# Nanobody variants against the Gaiavirus minor tail protein

Target, from the Gaiavirus minor tail protein: MRTRTLEVIAPITPDMEVDVLRWLNRESFEIMAEDRGLMVIDYIETELDPKTISRESRELMPDARWVEFKVVCKYQPEIEELLNQHLGRQDD

Starting nanobody, numbered sequentially: QVQLVESGGGLVQAGGSLRLSCTASGYDVDIDLMAWYRQAPGKERELVAAIDSGEDTDYADSVKGRFTISRDNTKNTVSLQMDSLKPEDTAVYYCNADVLNRDFFWFIRFWGQGTQVTVSS

In silico complex, binder last:
């Protein structure tokens, strides 16, 4: 089996934190991944340094903290080409 | 669909220069931030320089005045000019691009394979 990591970055404002985390959590990613033949084996949330977010995005949402959601998945090699078409190529 | 292809690494003597280049390719991609990170053995990956689509830049304090990031939005190419290189700049340098997800205002973060930069004293 092969491993792939999806890194999603999203803004979370104080007023929307519950609503955003309802959609961006391990269980939600596990459901979406299983539908695509992926098994989630690790899930990490990390708050990002503002320097790693564009100025335009930071100005649009000045009250947001920016979070990276790393979703580490296993999958069978035969689906690799399909994943590259939809999620982009990753060099291991 | 997104591919990041890096080039320009190598071995150089202290005080020398290198230019790293990275091109993001893929069908119908909308790229916001492009950046260079580096990782030395036993250390965490750290931001070196970043540039957004409006060409606003940020640099790590350790490289300010020595490194220059630039971007060609028509080719989705980011470059890092590295001057006055020091042995502590030795690391694997990674290209990064944040691609806008069209269904949400979220980004998917992509990485290149990395290119080794070695600065000898």

All structures and binding outcomes here are computed predictions, untested by experiment.

## 1. What do D28N and D56H do to the starting design?

Binder D28, in CDR1, has no lasting target contact. D56, in CDR2, forms a salt bridge with target R55.

Result: The mutant is predicted to bind more tightly and becomes the template, the design that further edits build on and are compared with. H56 lies against R55 without the salt bridge, and N28 remains unengaged. These contacts do not explain the gain.

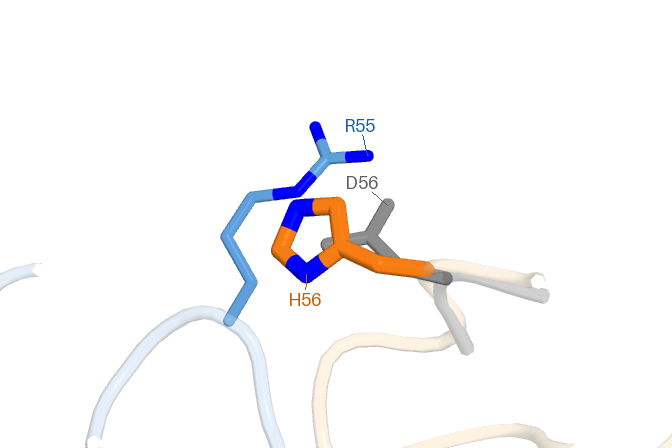
D56H beside target R55, with the old side chain gray, the new one orange and the target blue. In every panel, a dashed line is a polar contact in that particular model; only those that persist from model to model count as bonds in the text.

## 2. How does the template respond to D32L and F107E?

Binder D32, in CDR1, hydrogen-bonds to target S54. In CDR3, F107 pairs backbones with target I9 and packs against I9 and W66.

Result: The modelled interface deteriorates sharply, so the template stays. L32 cannot make the side-chain bond. E107 keeps the backbone pairing and bonds to target S57 but loses the packing, probably because a carboxylate suits this hydrophobic patch poorly.

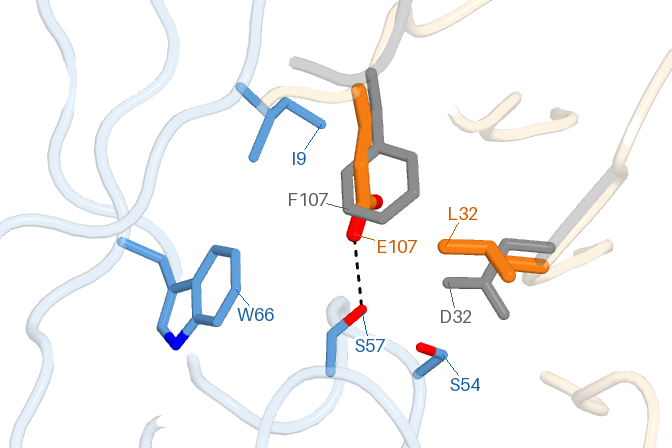
F107E and D32L with target I9, S54, S57 and W66.

## 3. What follows from W106L and R109K?

Both lie in CDR3. W106 rests on target V8 and L24, while R109 pairs backbones with target E7, touches I9 and bonds to the T52 backbone.

Result: By the model, this mutant is far less likely to bind. L106 touches target V8 and A10 but not L24. K109 keeps the pairing and meets target E68, yet loses the T52 bond. Leucine may lack the necessary reach, and lysine the bonding geometry of arginine.

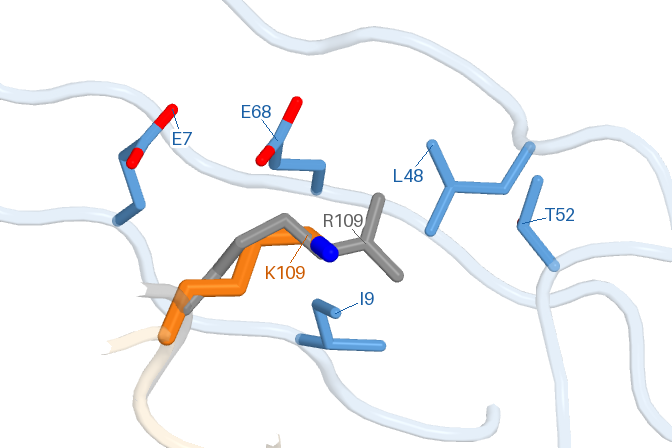
R109K among target E7, I9, T52 and E68.

## 4. What happens with H56D and F107W?

Binder H56, against target R55, returns to aspartate. F107, on target I9 and W66, receives a larger ring system.

Result: Predicted binding is weaker. D56 regains its salt bridge, and W107 keeps the backbone pairing but packs against target P11, S57 and W66 rather than I9. Either the shifted ring or the reversal could be responsible.

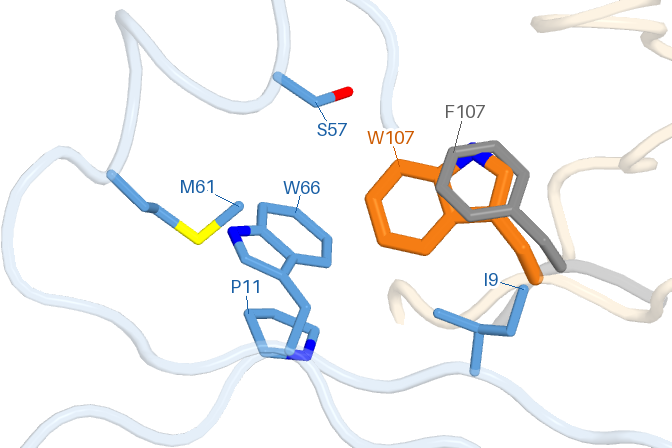
F107W with target I9, P11, S57 and W66.

## 5. How do D98T and F110Y fare?

In CDR3, D98 only grazes target I9 and T52, and F110 leans on target L87.

Result: The mutant is predicted to bind much more weakly. T98 remains marginal, and the more polar Y110 only brushes L87. Binder R109 exchanges its bond to target T52 for a salt bridge with E68, suggesting that the edits disturb their neighbours too.

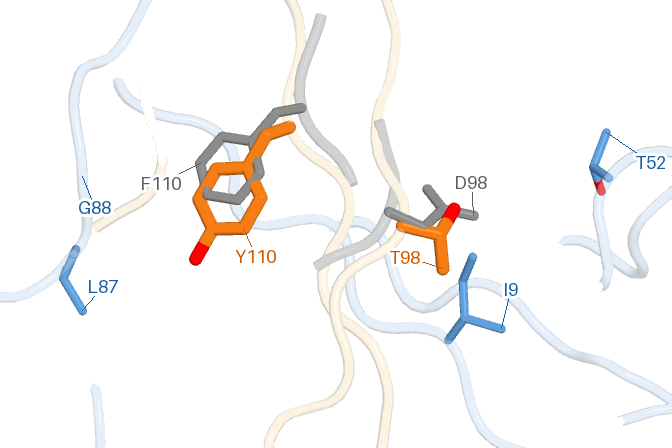
D98T and F110Y near target I9, T52 and L87.

## 6. What is the effect of D103K and I108L?

Both sit in CDR3. D103 has no consistent target partner, and I108 skims target L6 and E7.

Result: The modelled interface improves greatly, and both edits join the template. K103 remains free, while L108 packs against target L87. Binder Y27 and V29 now meet target R89, and binder N28 pairs backbones with target Q90. Leucine's different branching may help seat the target's C-terminal stretch, and lysine may suit the target's net negative charge, but their shares cannot be separated.

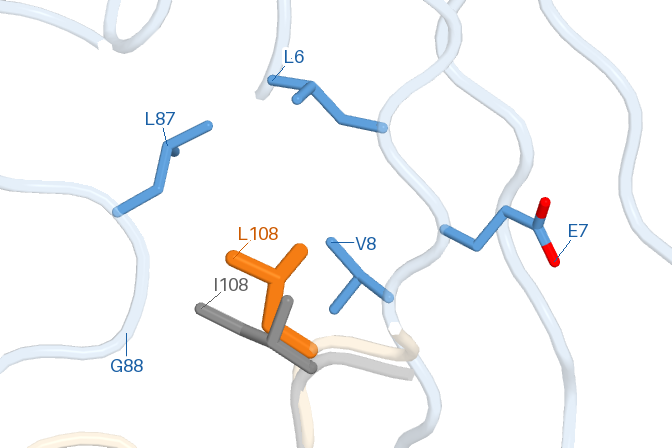
I108L with target L6, E7, V8, L87 and G88.

## 7. What do N28G and R109F do to the new template?

Binder N28 pairs backbones with target Q90. R109 bonds to the backbones of target E7 and T52 and lies along E7 and I9.

Result: Binding becomes far less likely, by the model. No reliable placement of the binder emerges, so new contacts cannot be read. One plausible cause is that phenylalanine lacks arginine's charge and side-chain hydrogen bonds.

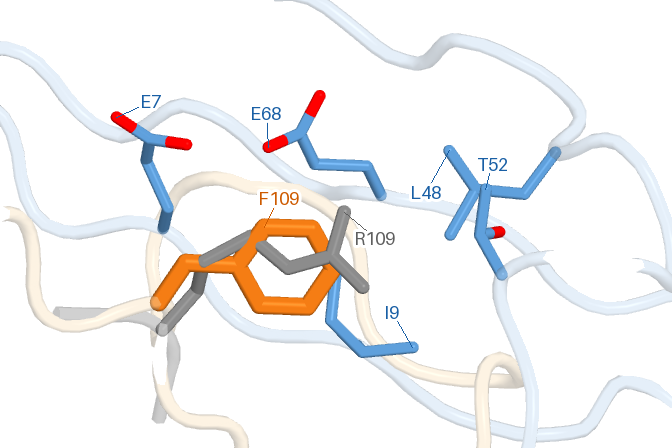
R109F laid onto the template's pose, near target E7, I9, T52 and E68.

## 8. What about W106L with R109H?

Binder W106 now nestles among target V8, A10, W23, L24, F29 and M32. R109 links the target strand at E7 and I9 to the loop at T52.

Result: Predicted binding weakens greatly, and the model settles on no trustworthy arrangement. Leucine probably underfills the hydrophobic site, while the shorter, mostly neutral histidine may fail to span strand and loop.

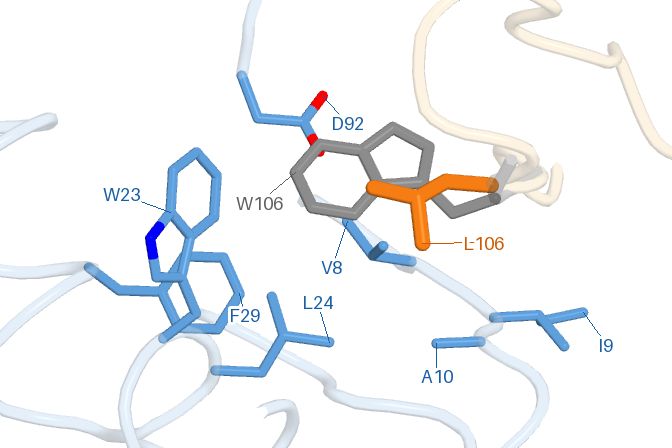
W106L with target V8, A10, W23, L24 and F29.

## 9. How do N28Y and D32T compare with the template?

In CDR1, N28 has its backbone bond to target Q90, and D32 hydrogen-bonds to target S54.

Result: The modelled interface deteriorates badly. Y28 has no stable contact, T32 merely grazes S54, and binder V29 leaves target R89. A bulky ring may unsettle the loop, and threonine may be unable to reproduce aspartate's bond.

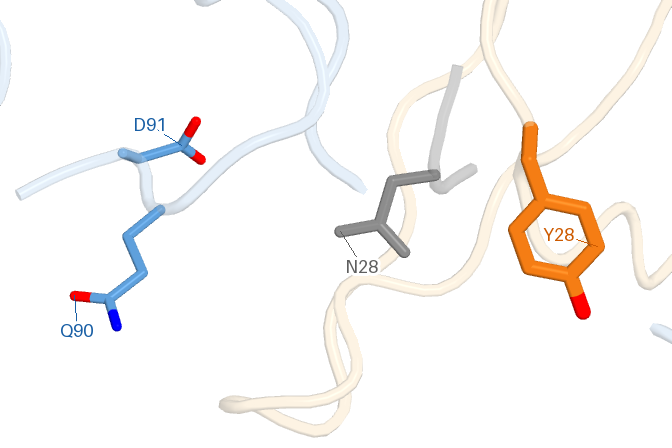
N28Y near target Q90 and D91.

## 10. What comes of D58E and D98S?

Binder D58, in CDR2, touches target K51 and forms a salt bridge with R58. D98 only just reaches target T52.

Result: This mutant is much less likely to bind, by the model. E58 keeps both partners, but binder D61 loses its salt bridge to target K51, and binder F105 leaves target W66. As in mutant 5, binder R109 gains a salt bridge with target E68, hinting that D98 helps orient that arginine.

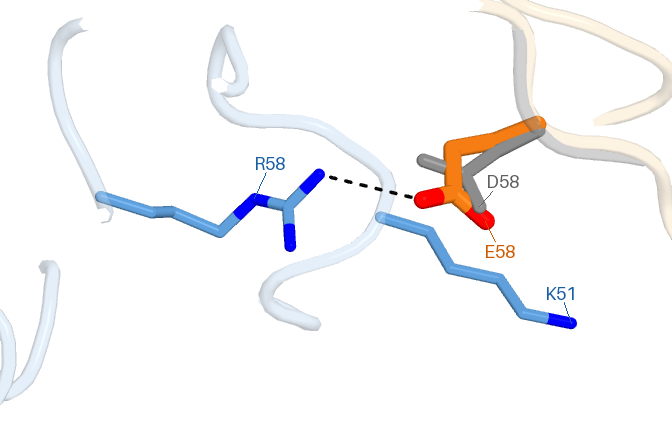
D58E with target K51 and R58.

## 11. What changes with V29W and F107M?

Binder V29, in CDR1, rests against target R89, and F107 against target I9 and W66.

Result: Much weaker binding is predicted. M107 keeps the same partners and W29 adds target G88, but binder Y27 and N28 lose target R89 and Q90, respectively. Tryptophan may crowd CDR1, and flexible methionine may fit less snugly than a ring.

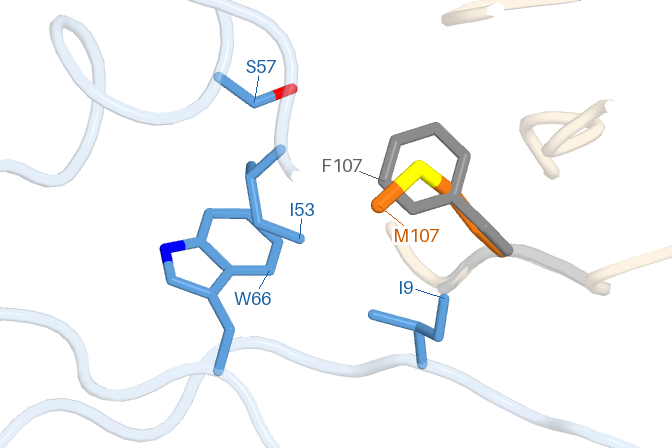
F107M among target I9, I53, S57 and W66.

## 12. Where do Y27F and W106G lead?

Binder Y27, in CDR1, lies against target R89. W106 occupies the hydrophobic site around target V8, L24 and F29.

Result: The modelled interface deteriorates severely. F27 still meets R89, but G106 only skims target I9, and binder N28 and V29 lose their contacts. Emptying the hydrophobic site seems the likelier cause, though the missing hydroxyl could contribute.

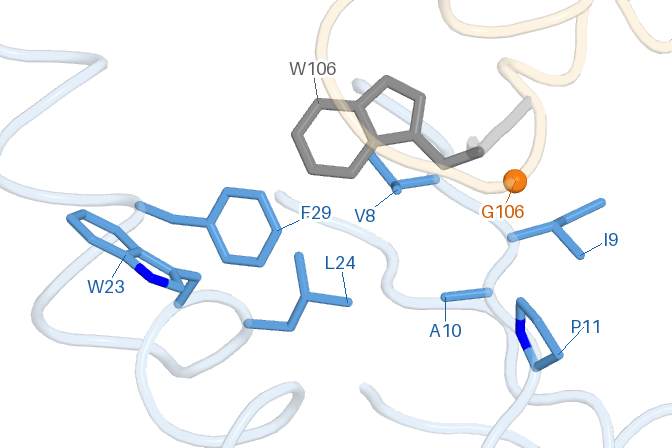
W106G with target V8, A10, W23, L24 and F29.

## 13. How do D30N and N101Y play out?

Binder D30, in CDR1, and N101, in CDR3, both touch target Q90 only lightly.

Result: The model makes this mutant far less likely to bind. N30 still brushes Q90, while Y101 has no regular partner. Binder R102 lets go of Q90 and binder V29 of target R89, so the original residues may support the loops that hold the target's C-terminal stretch.

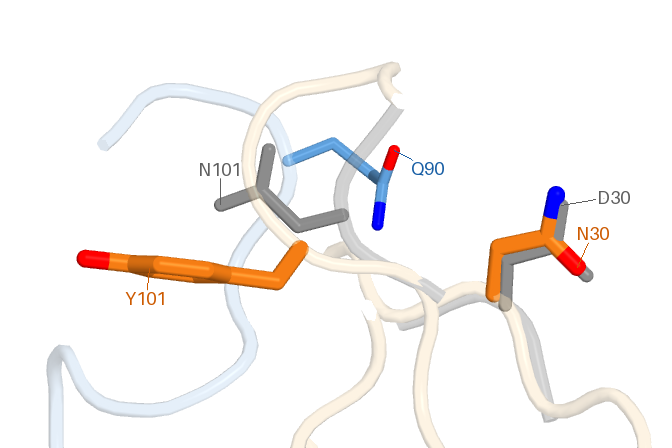
N101Y and D30N around target Q90.

## 14. What do L33P and D58L bring?

Binder L33, in CDR1, sits against target T52 and S54. D58 engages target K51 and R58.

Result: The mutant is predicted to bind far more weakly, with no dependable bound structure. Proline may distort the CDR1 backbone, and leucine cannot form the salt bridge to R58.

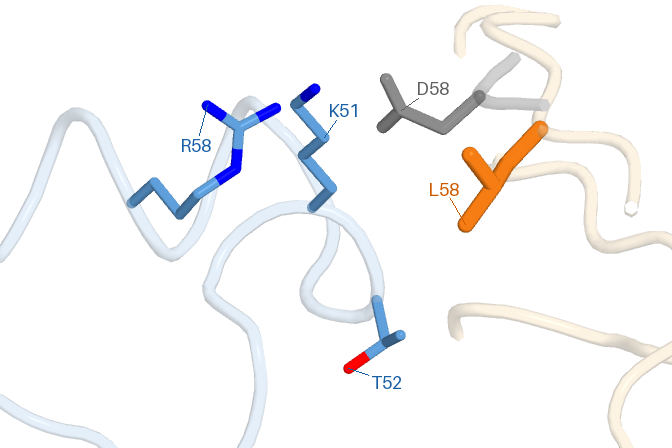
D58L near target K51, T52 and R58.

## 15. What if N28G is paired with W106I?

Binder N28 bonds to target Q90 through its backbone. W106 reaches from target V8 and A10 across to W23, L24, F29 and M32.

Result: The modelled interface deteriorates. G28 keeps the backbone bond, which needs no side chain, while I106 retains only V8 and A10. Lost hydrophobic packing is the likely cost. The milder outcome also suggests that R109F did much of the harm in mutant 7.

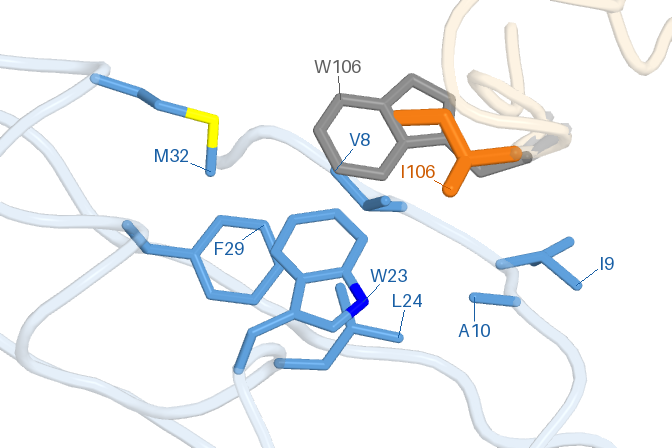
W106I with target V8, A10, W23, L24, F29 and M32.

## 16. How does the template take Y27Q and R109I?

Binder Y27 leans on target R89, and R109 engages target E7, I9 and T52.

Result: By the model, binding is much less likely, and the binder's position is too uncertain to assign contacts. Isoleucine has no polar tip to offer T52, and glutamine no ring to lay against R89; either loss could matter.

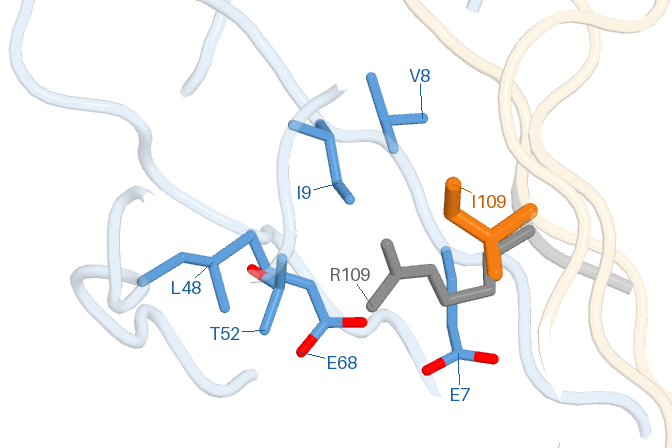
R109I among target E7, I9, T52 and E68.

## Which design ranks highest, and what does this target want?

Mutant 6 ranks highest. It carries D28N, D56H, D103K and I108L and is predicted to bind far more tightly than the start, with a confidently modelled interface.

Its sequence: QVQLVESGGGLVQAGGSLRLSCTASGYNVDIDLMAWYRQAPGKERELVAAIDSGEHTDYADSVKGRFTISRDNTKNTVSLQMDSLKPEDTAVYYCNADVLNRKFFWFLRFWGQGTQVTVSS

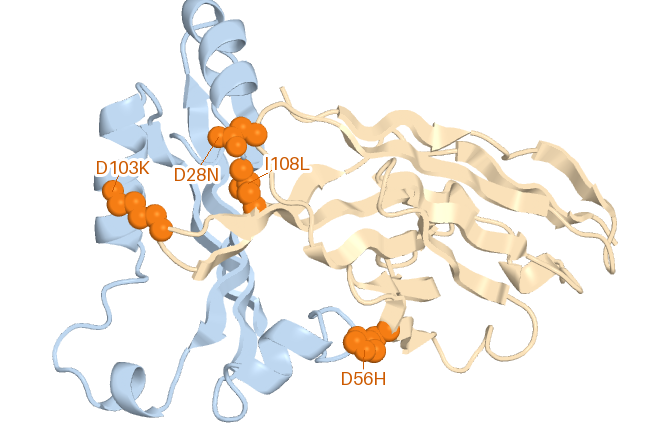
The final complex, with the target pale blue, the binder pale orange and the side chains that differ from the start as orange spheres.

The predictions favor a CDR3 that runs along the target's strand, with binder F107 and R109 pairing backbones with target I9 and E7. They prefer tryptophan at binder position 106 to fill the hydrophobic site, phenylalanine at 107 against target I9 and W66, and arginine at 109 to reach the target's T52 backbone. Binder F104 and F105 extend the nonpolar surface, while L108 and F110 cover target L87.

Around this core, the favored design holds target R89 and Q90 with binder Y27, N28, V29 and R102. Binder D32 and L33 meet target S54, and the acidic binder residues D58 and D61 complement target R58 and K51.

The predictions argue against shrinking binder W106, replacing F107 or R109, and adding bulk or proline to CDR1. Even lightly engaged binder residues such as D98 call for caution, and an extra salt bridge does not guarantee better predicted binding. Because the edits all come in pairs, these preferences for single positions remain inferences.